Target, SsrA-binding protein from Gammaproteobacteria: MSQTKSSTIALNRRARHEFFIEERFEAGLSLLGWEVKSLRAGKCNLTDAYVLLKNNEAWVIGVHIQPLIAASTHVIADPTRTRKLLLRAREIDRLFGEVKQKGHTCIPLAMYWSGGRAKIEIALVKGKQLHDKRDAEKDRDWKREKARVMRNRG

Starting nanobody, numbered sequentially along the chain: DVQLVESGGGLVQAGGSLGLSCAASGTISRINAMGWYRQAPGKQREMVATSISTSNLKYADSAKGRFTISRDNAKNTVYLQMNSLKPEDTAVYYCNYDDFSRYSPQRDYWGQGTQVTVSS

Predicted complex (target, then binder):
Amino acid sequence: MSQTKSSTIALNRRARHEFFIEERFEAGLSLLGWEVKSLRAGKCNLTDAYVLLKNNEAWVIGVHIQPLIAASTHVIADPTRTRKLLLRAREIDRLFGEVKQKGHTCIPLAMYWSGGRAKIEIALVKGKQLHDKRDAEKDRDWKREKARVMRNRG
Amino acid sequence: DVQLVESGGGLVQAGGSLGLSCAASGTISRINAMGWYRQAPGKQREMVATSISTSNLKYADSAKGRFTISRDNAKNTVYLQMNSLKPEDTAVYYCNYDDFSRYSPQRDYWGQGTQVTVSS
């Protein structure tokens, strides 16, 4: 997949430091109108995002799209709402097999404009720390998301 | 790991209602999916309703308008309210929990199942 003549919205700059990237896919996104406006203003962060697979669908979690101040008063704007990825059925099957059976995870690498639409590049990855074994990673992710304030010393 | 405790199954007359609950305990991820699947004799297990902790809900066509899934994230518990029950709803209902993480492979857990029987 080549990102030719695309306008970059966001990059996951740390992904290559955290993961071995094994295979990449381009996906569409189901976006709300306020989200499209925010992305045109460059208000998007992918750093903590990842892809989940459920019910033969793919969803991205943790993509932060900051609402514009002028967002409609009738819209409940959740900046980190879960968003459906638009992929071909064959690609969904591929992702399910690799994640469920082969121990990969899936993360977004970039978001960009292509053909007037927002696209997201996602990748099958393996964590670099998984290679060395650090057993508490699941628990560390859990604690970091819920109560990281309580661990304000390093 | 995650343990699932299901309750609420039983025998009910057609047209009646039944509520199921499933409590998850153990190492619970912030982002997770909980839901209900069912398996009737001689049939494959099928999704009934699922809830991702970020408020995404999905229903099978056979459940829409009759069944309602809800969850209590503080208790890590998912509920299925089943109304207007039909004999074809007779099945073992299984609770499912999917454990999502950015760094670890997605894993799922299943309850032991609870029987729902709808008599005509």

The site centers on a target strand running from Y50 to K54, with N55, W59, I61 and K100 nearby. It offers hydrophobic side chains next to lysines, and the nanobody meets it with all its CDRs and some framework. Every structure and outcome here is computed, and none is measured. Mutations are always on the binder, and each variant is compared with the baseline, the best design so far.

The first variant is T50M/Y103M/P105L. Binder T50 hydrogen-bonds to target N55, Y103 contacts target E18 and F19, and P105 rests against target G103. The calculation strongly disfavors the set and gives no reliable pose. Neither methionine can replace a hydroxyl's hydrogen bond, which may contribute.

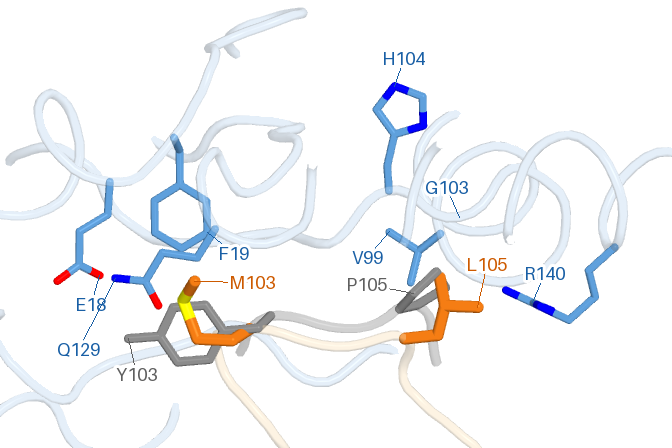
Y103M and P105L near target E18, F19 and G103, with old side chains gray, new ones orange and target residues blue. Throughout, dashed lines are the polar contacts of just the one model drawn; some don't hold up in repeat predictions, and the text doesn't count them.

K58D/N96H/F100L alters a salt bridge to target E57, a hydrogen bond to target K54 and packing against target L52, respectively. It is predicted to impair binding severely, leaving no trustworthy pose. Placing an acid opposite E57 is one plausible cause, though the mutations can't be separated.

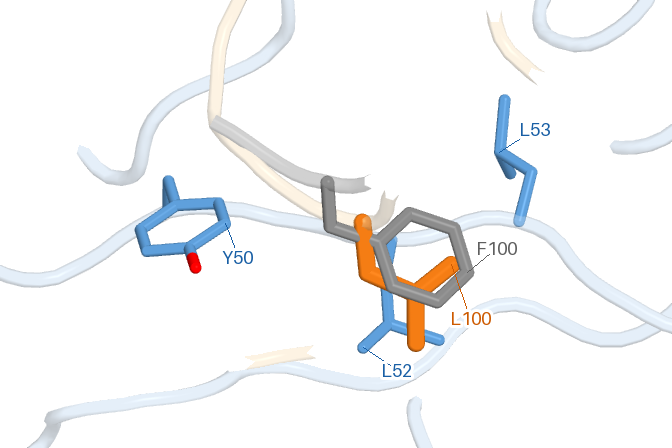
F100L laid onto the earlier pose, with target Y50, L52 and L53.

In S29G/I52T/K58R, binder S29 has no stable partner, I52 leans on target L52, and K58 pairs with target E57. This too is heavily disfavored, and its placement is uncertain. Arginine keeps the charge, so the more polar residue at 52 or a looser CDR1 might matter, but neither is tested alone.

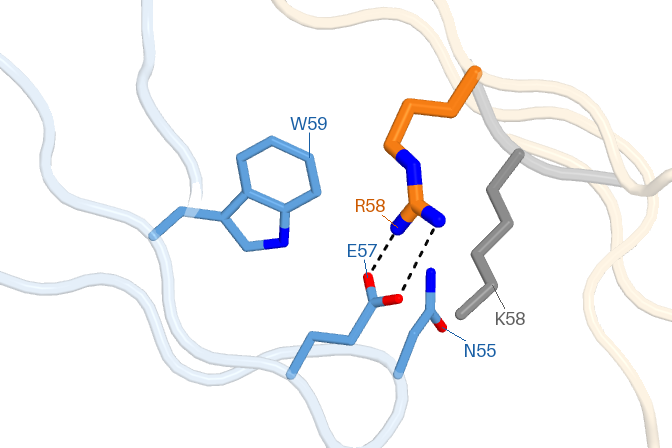
K58R beside target N55, E57 and W59.

T54R replaces a CDR2 threonine that hydrogen-bonds to target T82. Predicted binding is essentially unchanged, and the baseline stays. The arginine finds no lasting partner, while binder I52 picks up target W59, so the T82 bond looks dispensable.

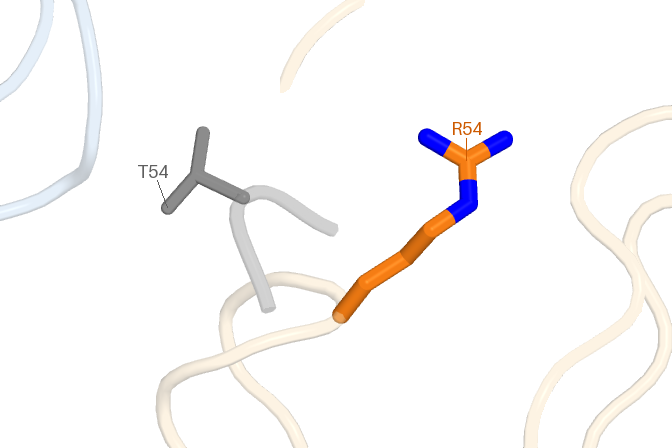
T54R with the old binder laid onto the new pose and no target residue close enough to draw.

A33Q enlarges a CDR1 alanine that sits against target K54. The calculation disfavors it by a wide margin and cannot place the binder confidently. There is probably too little room for a long polar side chain here.

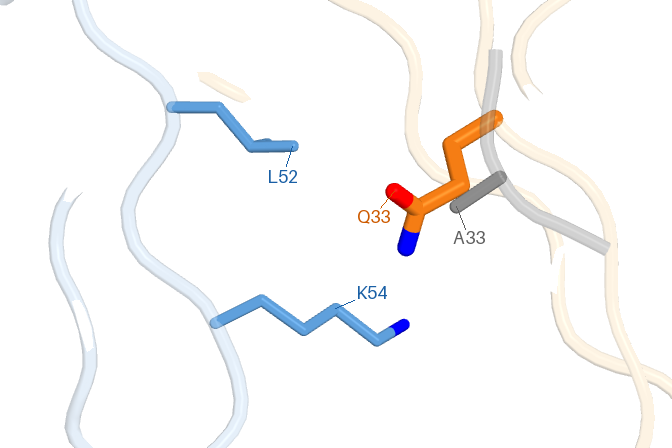
A33Q next to target L52 and K54.

D99A changes a CDR3 aspartate with no consistent target contact. It is predicted to improve binding and becomes the baseline. The alanine has no steady partner either, but the pose moves. Binder N32 gains target Y50 and I61, while A33 loses target K54, T54 loses target T82, and R102 loses its bond to the target A49 backbone. The benefit seems indirect, perhaps through the way the loop settles.

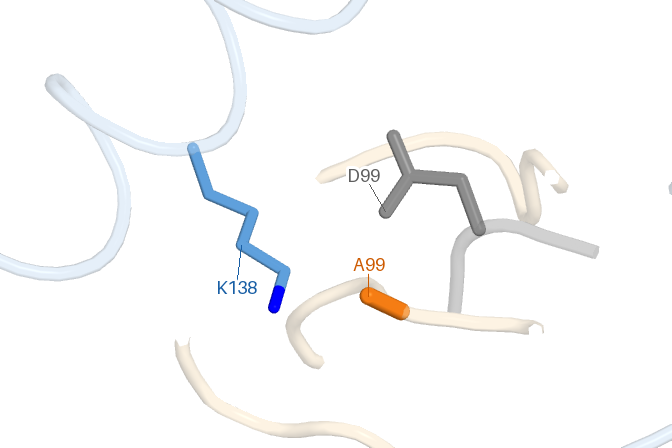
D99A with target K138.

On that background comes N56D/S104N/P105R. Binder N56 contacts target W59 and T82, the S104 backbone bonds to target T105, and P105 touches target G103 and W142. The combination is favored by the calculation and is carried forward.

In the shifted pose, binder D56 only grazes its old partners, N104 lies against target Y50 and I107, and both R105 and R107 form salt bridges with target D139. Binder Q106 gains target L52, while R102 leaves target E18, T47 and D48. Positive charge facing the acidic helix is a likely explanation, but no single mutation can be credited.

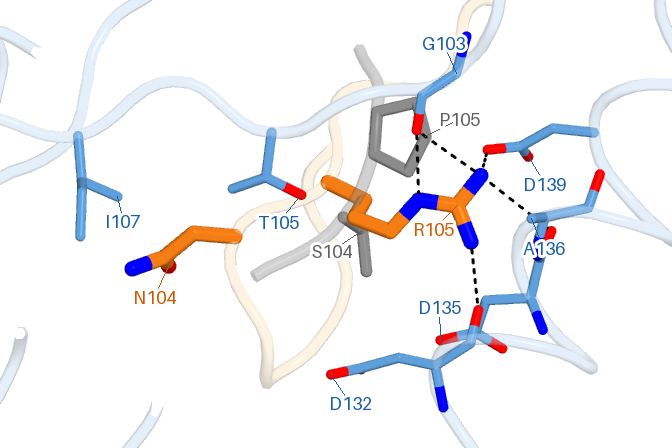
P105R and S104N with the old binder laid onto the new pose, near target T105, I107, D135 and D139.

R102T/R105A/D108R changes the now unpartnered binder R102, along with R105 and D108, which pair with target D139 and K146. A large loss of binding is predicted, with no dependable pose. Removing one charge and reversing another plausibly spoils the match to the helix.

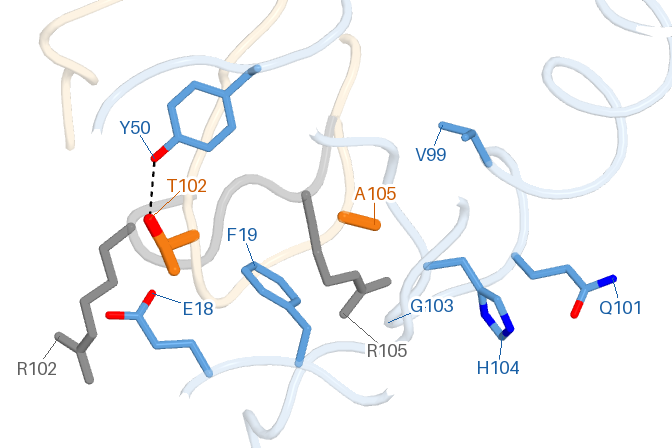
R105A and R102T with target E18, F19, Y50 and G103.

Next is D98E/N104G/R107K. Binder D98 packs against target L52 and K54 and forms salt bridges with K54 and K100. N104 contacts target Y50 and I107, and R107 pairs with target D139. The set is predicted to impair binding. Binder E98 keeps the salt bridges but loses L52, G104 hardly reaches the target, and K107 has no stable partner. Despite new contacts from binder Y37 and Q106, preserving charge is apparently not enough.

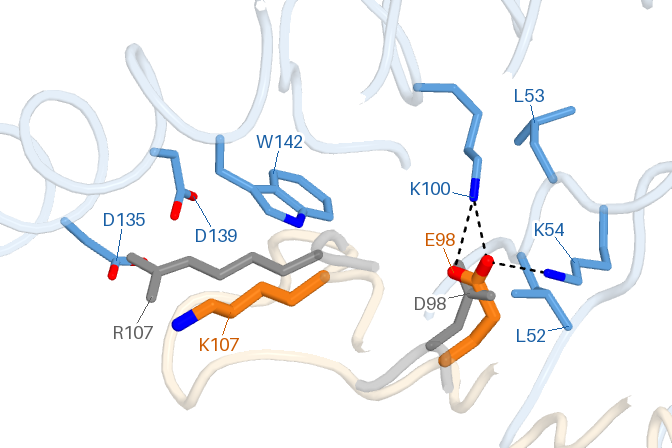
D98E and R107K among target L52, K54, K100 and D139.

N32M/S101I/Y109E involves binder N32, on target I61, the unpartnered S101, and Y109, on target W142. The calculation comes out strongly against it. Binder M32 still touches I61, I101 adds nothing, and E109 loses W142. As the pose moves, binder K58 leaves target W59 and R107 leaves target D139. Trading an aromatic ring for an acid near the acidic helix may be part of the cost.

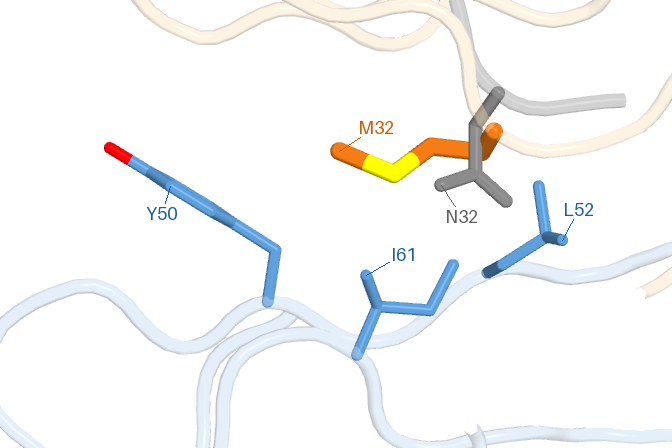
N32M with target Y50, L52 and I61.

D98G removes the side chain that touches target L52 and bridges K54 and K100. On its own, it is predicted to impair binding. Glycine holds none of these contacts, and the pose shifts, with binder D108 pairing with K54 instead. That substitute seems insufficient, and glycine may also loosen the loop.

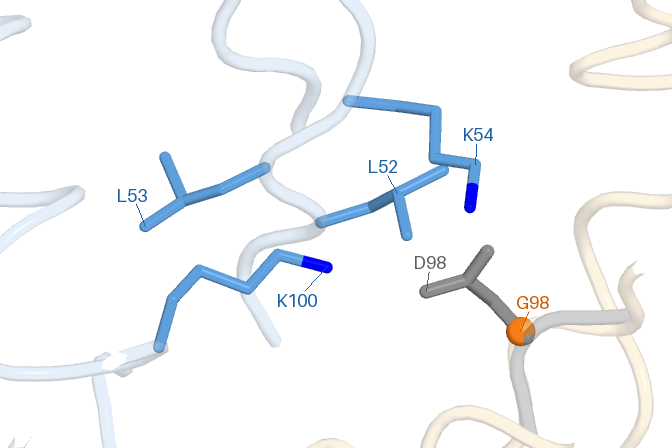
D98G facing target L52, L53, K54 and K100.

D98N/R102G/Y103S changes the same aspartate, the free R102, and Y103, which now lies on target H131 and D132. It is disfavored by the calculation. Binder N98 retains L52 but not the salt bridges, and G102 and S103 have no steady partners. The pose shifts, and binder F100 loses target V51 and L52. This is consistent with a need for charge at 98, although the other mutations could contribute.

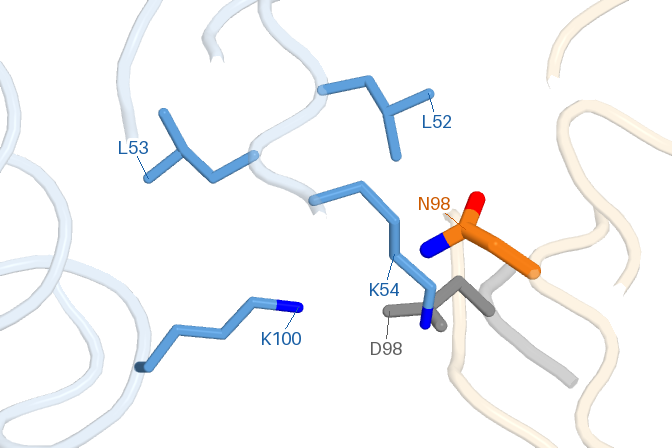
D98N with target L52, L53, K54 and K100.

I52V trims a CDR2 residue nestled against target L52, K54 and W59. The calculation sees no real difference, so isoleucine stays. Valine keeps L52 and W59, which suggests that a slightly smaller branched hydrophobe does the same job.

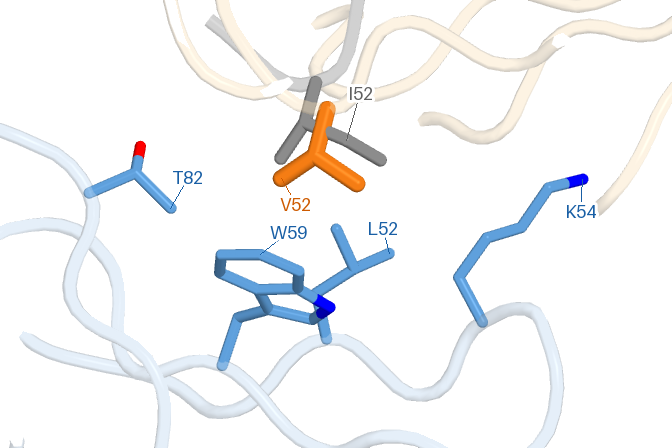
I52V against target L52, K54 and W59.

In R105Y/Q106F/D108Q, binder R105 and D108 start out paired with target D139 and K146. Q106 packs against target L52 and L53 and hydrogen-bonds to the L53 backbone. Binding is predicted to suffer greatly, and no credible pose emerges. The replacements cannot form those salt bridges or that hydrogen bond, which may explain it.

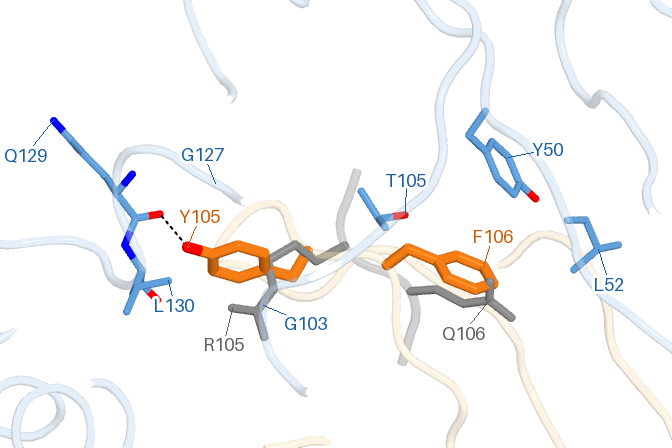
R105Y and Q106F with target Y50, L52, G103 and T105.

Q106F alone tests the glutamine on target L52 and L53. It is sharply disfavored. The ring packs against target Y50, L52 and K100, but the backbone hydrogen bond is gone. The pose moves, separating binder D98 from target K100 and binder F100 from target V51. Hydrophobic bulk seems a poor trade for an amide that satisfies the strand's backbone.

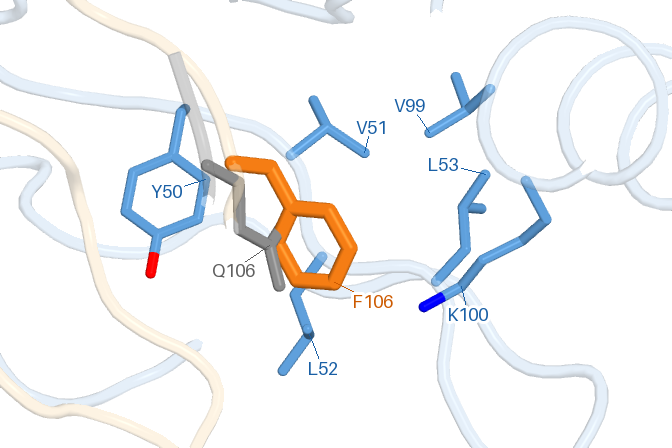
Q106F among target Y50, L52, L53 and K100.

I52F puts a ring in place of the isoleucine on target L52, K54 and W59. It is predicted to impair binding substantially. Binder F52 reaches target L52, W59 and T82, but in the altered pose F100 loses target V51 and L52, and N104 loses target Y50. Since valine is tolerated, the ring is probably too large and displaces CDR3.

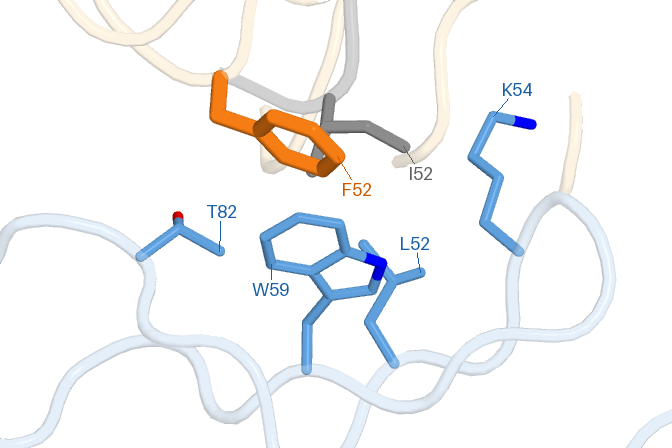
I52F with target L52, K54, W59 and T82.

The best design overall is N56D/D99A/S104N/P105R. It is predicted to bind far better than the start, with moderate confidence in the modelled interface.

Final sequence: DVQLVESGGGLVQAGGSLGLSCAASGTISRINAMGWYRQAPGKQREMVATSISTSDLKYADSAKGRFTISRDNAKNTVYLQMNSLKPEDTAVYYCNYDAFSRYNRQRDYWGQGTQVTVSS

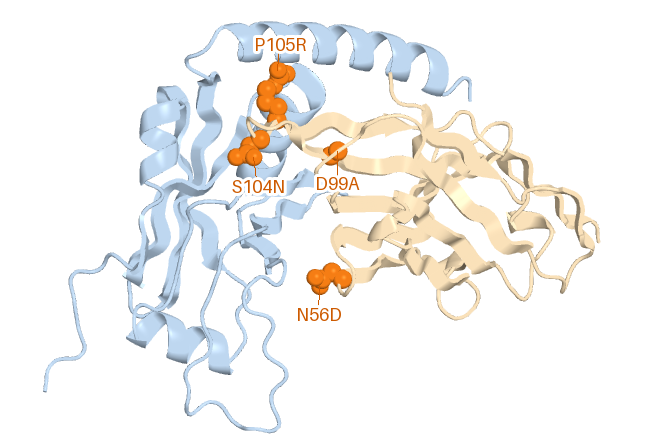
The final complex, with the target pale blue, the binder pale orange and side chains that differ from the start as orange spheres.

The predictions favor a close fit around target L52 and K54: a small residue at binder 33, isoleucine or valine at 52, aspartate at 98 to meet target K54 and K100, and glutamine at 106 to bond to the target L53 backbone. Binder F100 covers target Y50 to L52, while Y37, T50 and N96 supply hydrogen bonds to target N55 and K54, though none of these is tested alone. Alanine is preferred to aspartate at binder 99.

Along the target helix, the favored design has arginines at 105 and 107 facing D139, an aspartate at 108 facing K146, and a tyrosine at 109 on W142, with the evidence coming only from combined mutations. The calculations argue against a long side chain at 33, phenylalanine at 52 or 106, and stripping the acid from 98.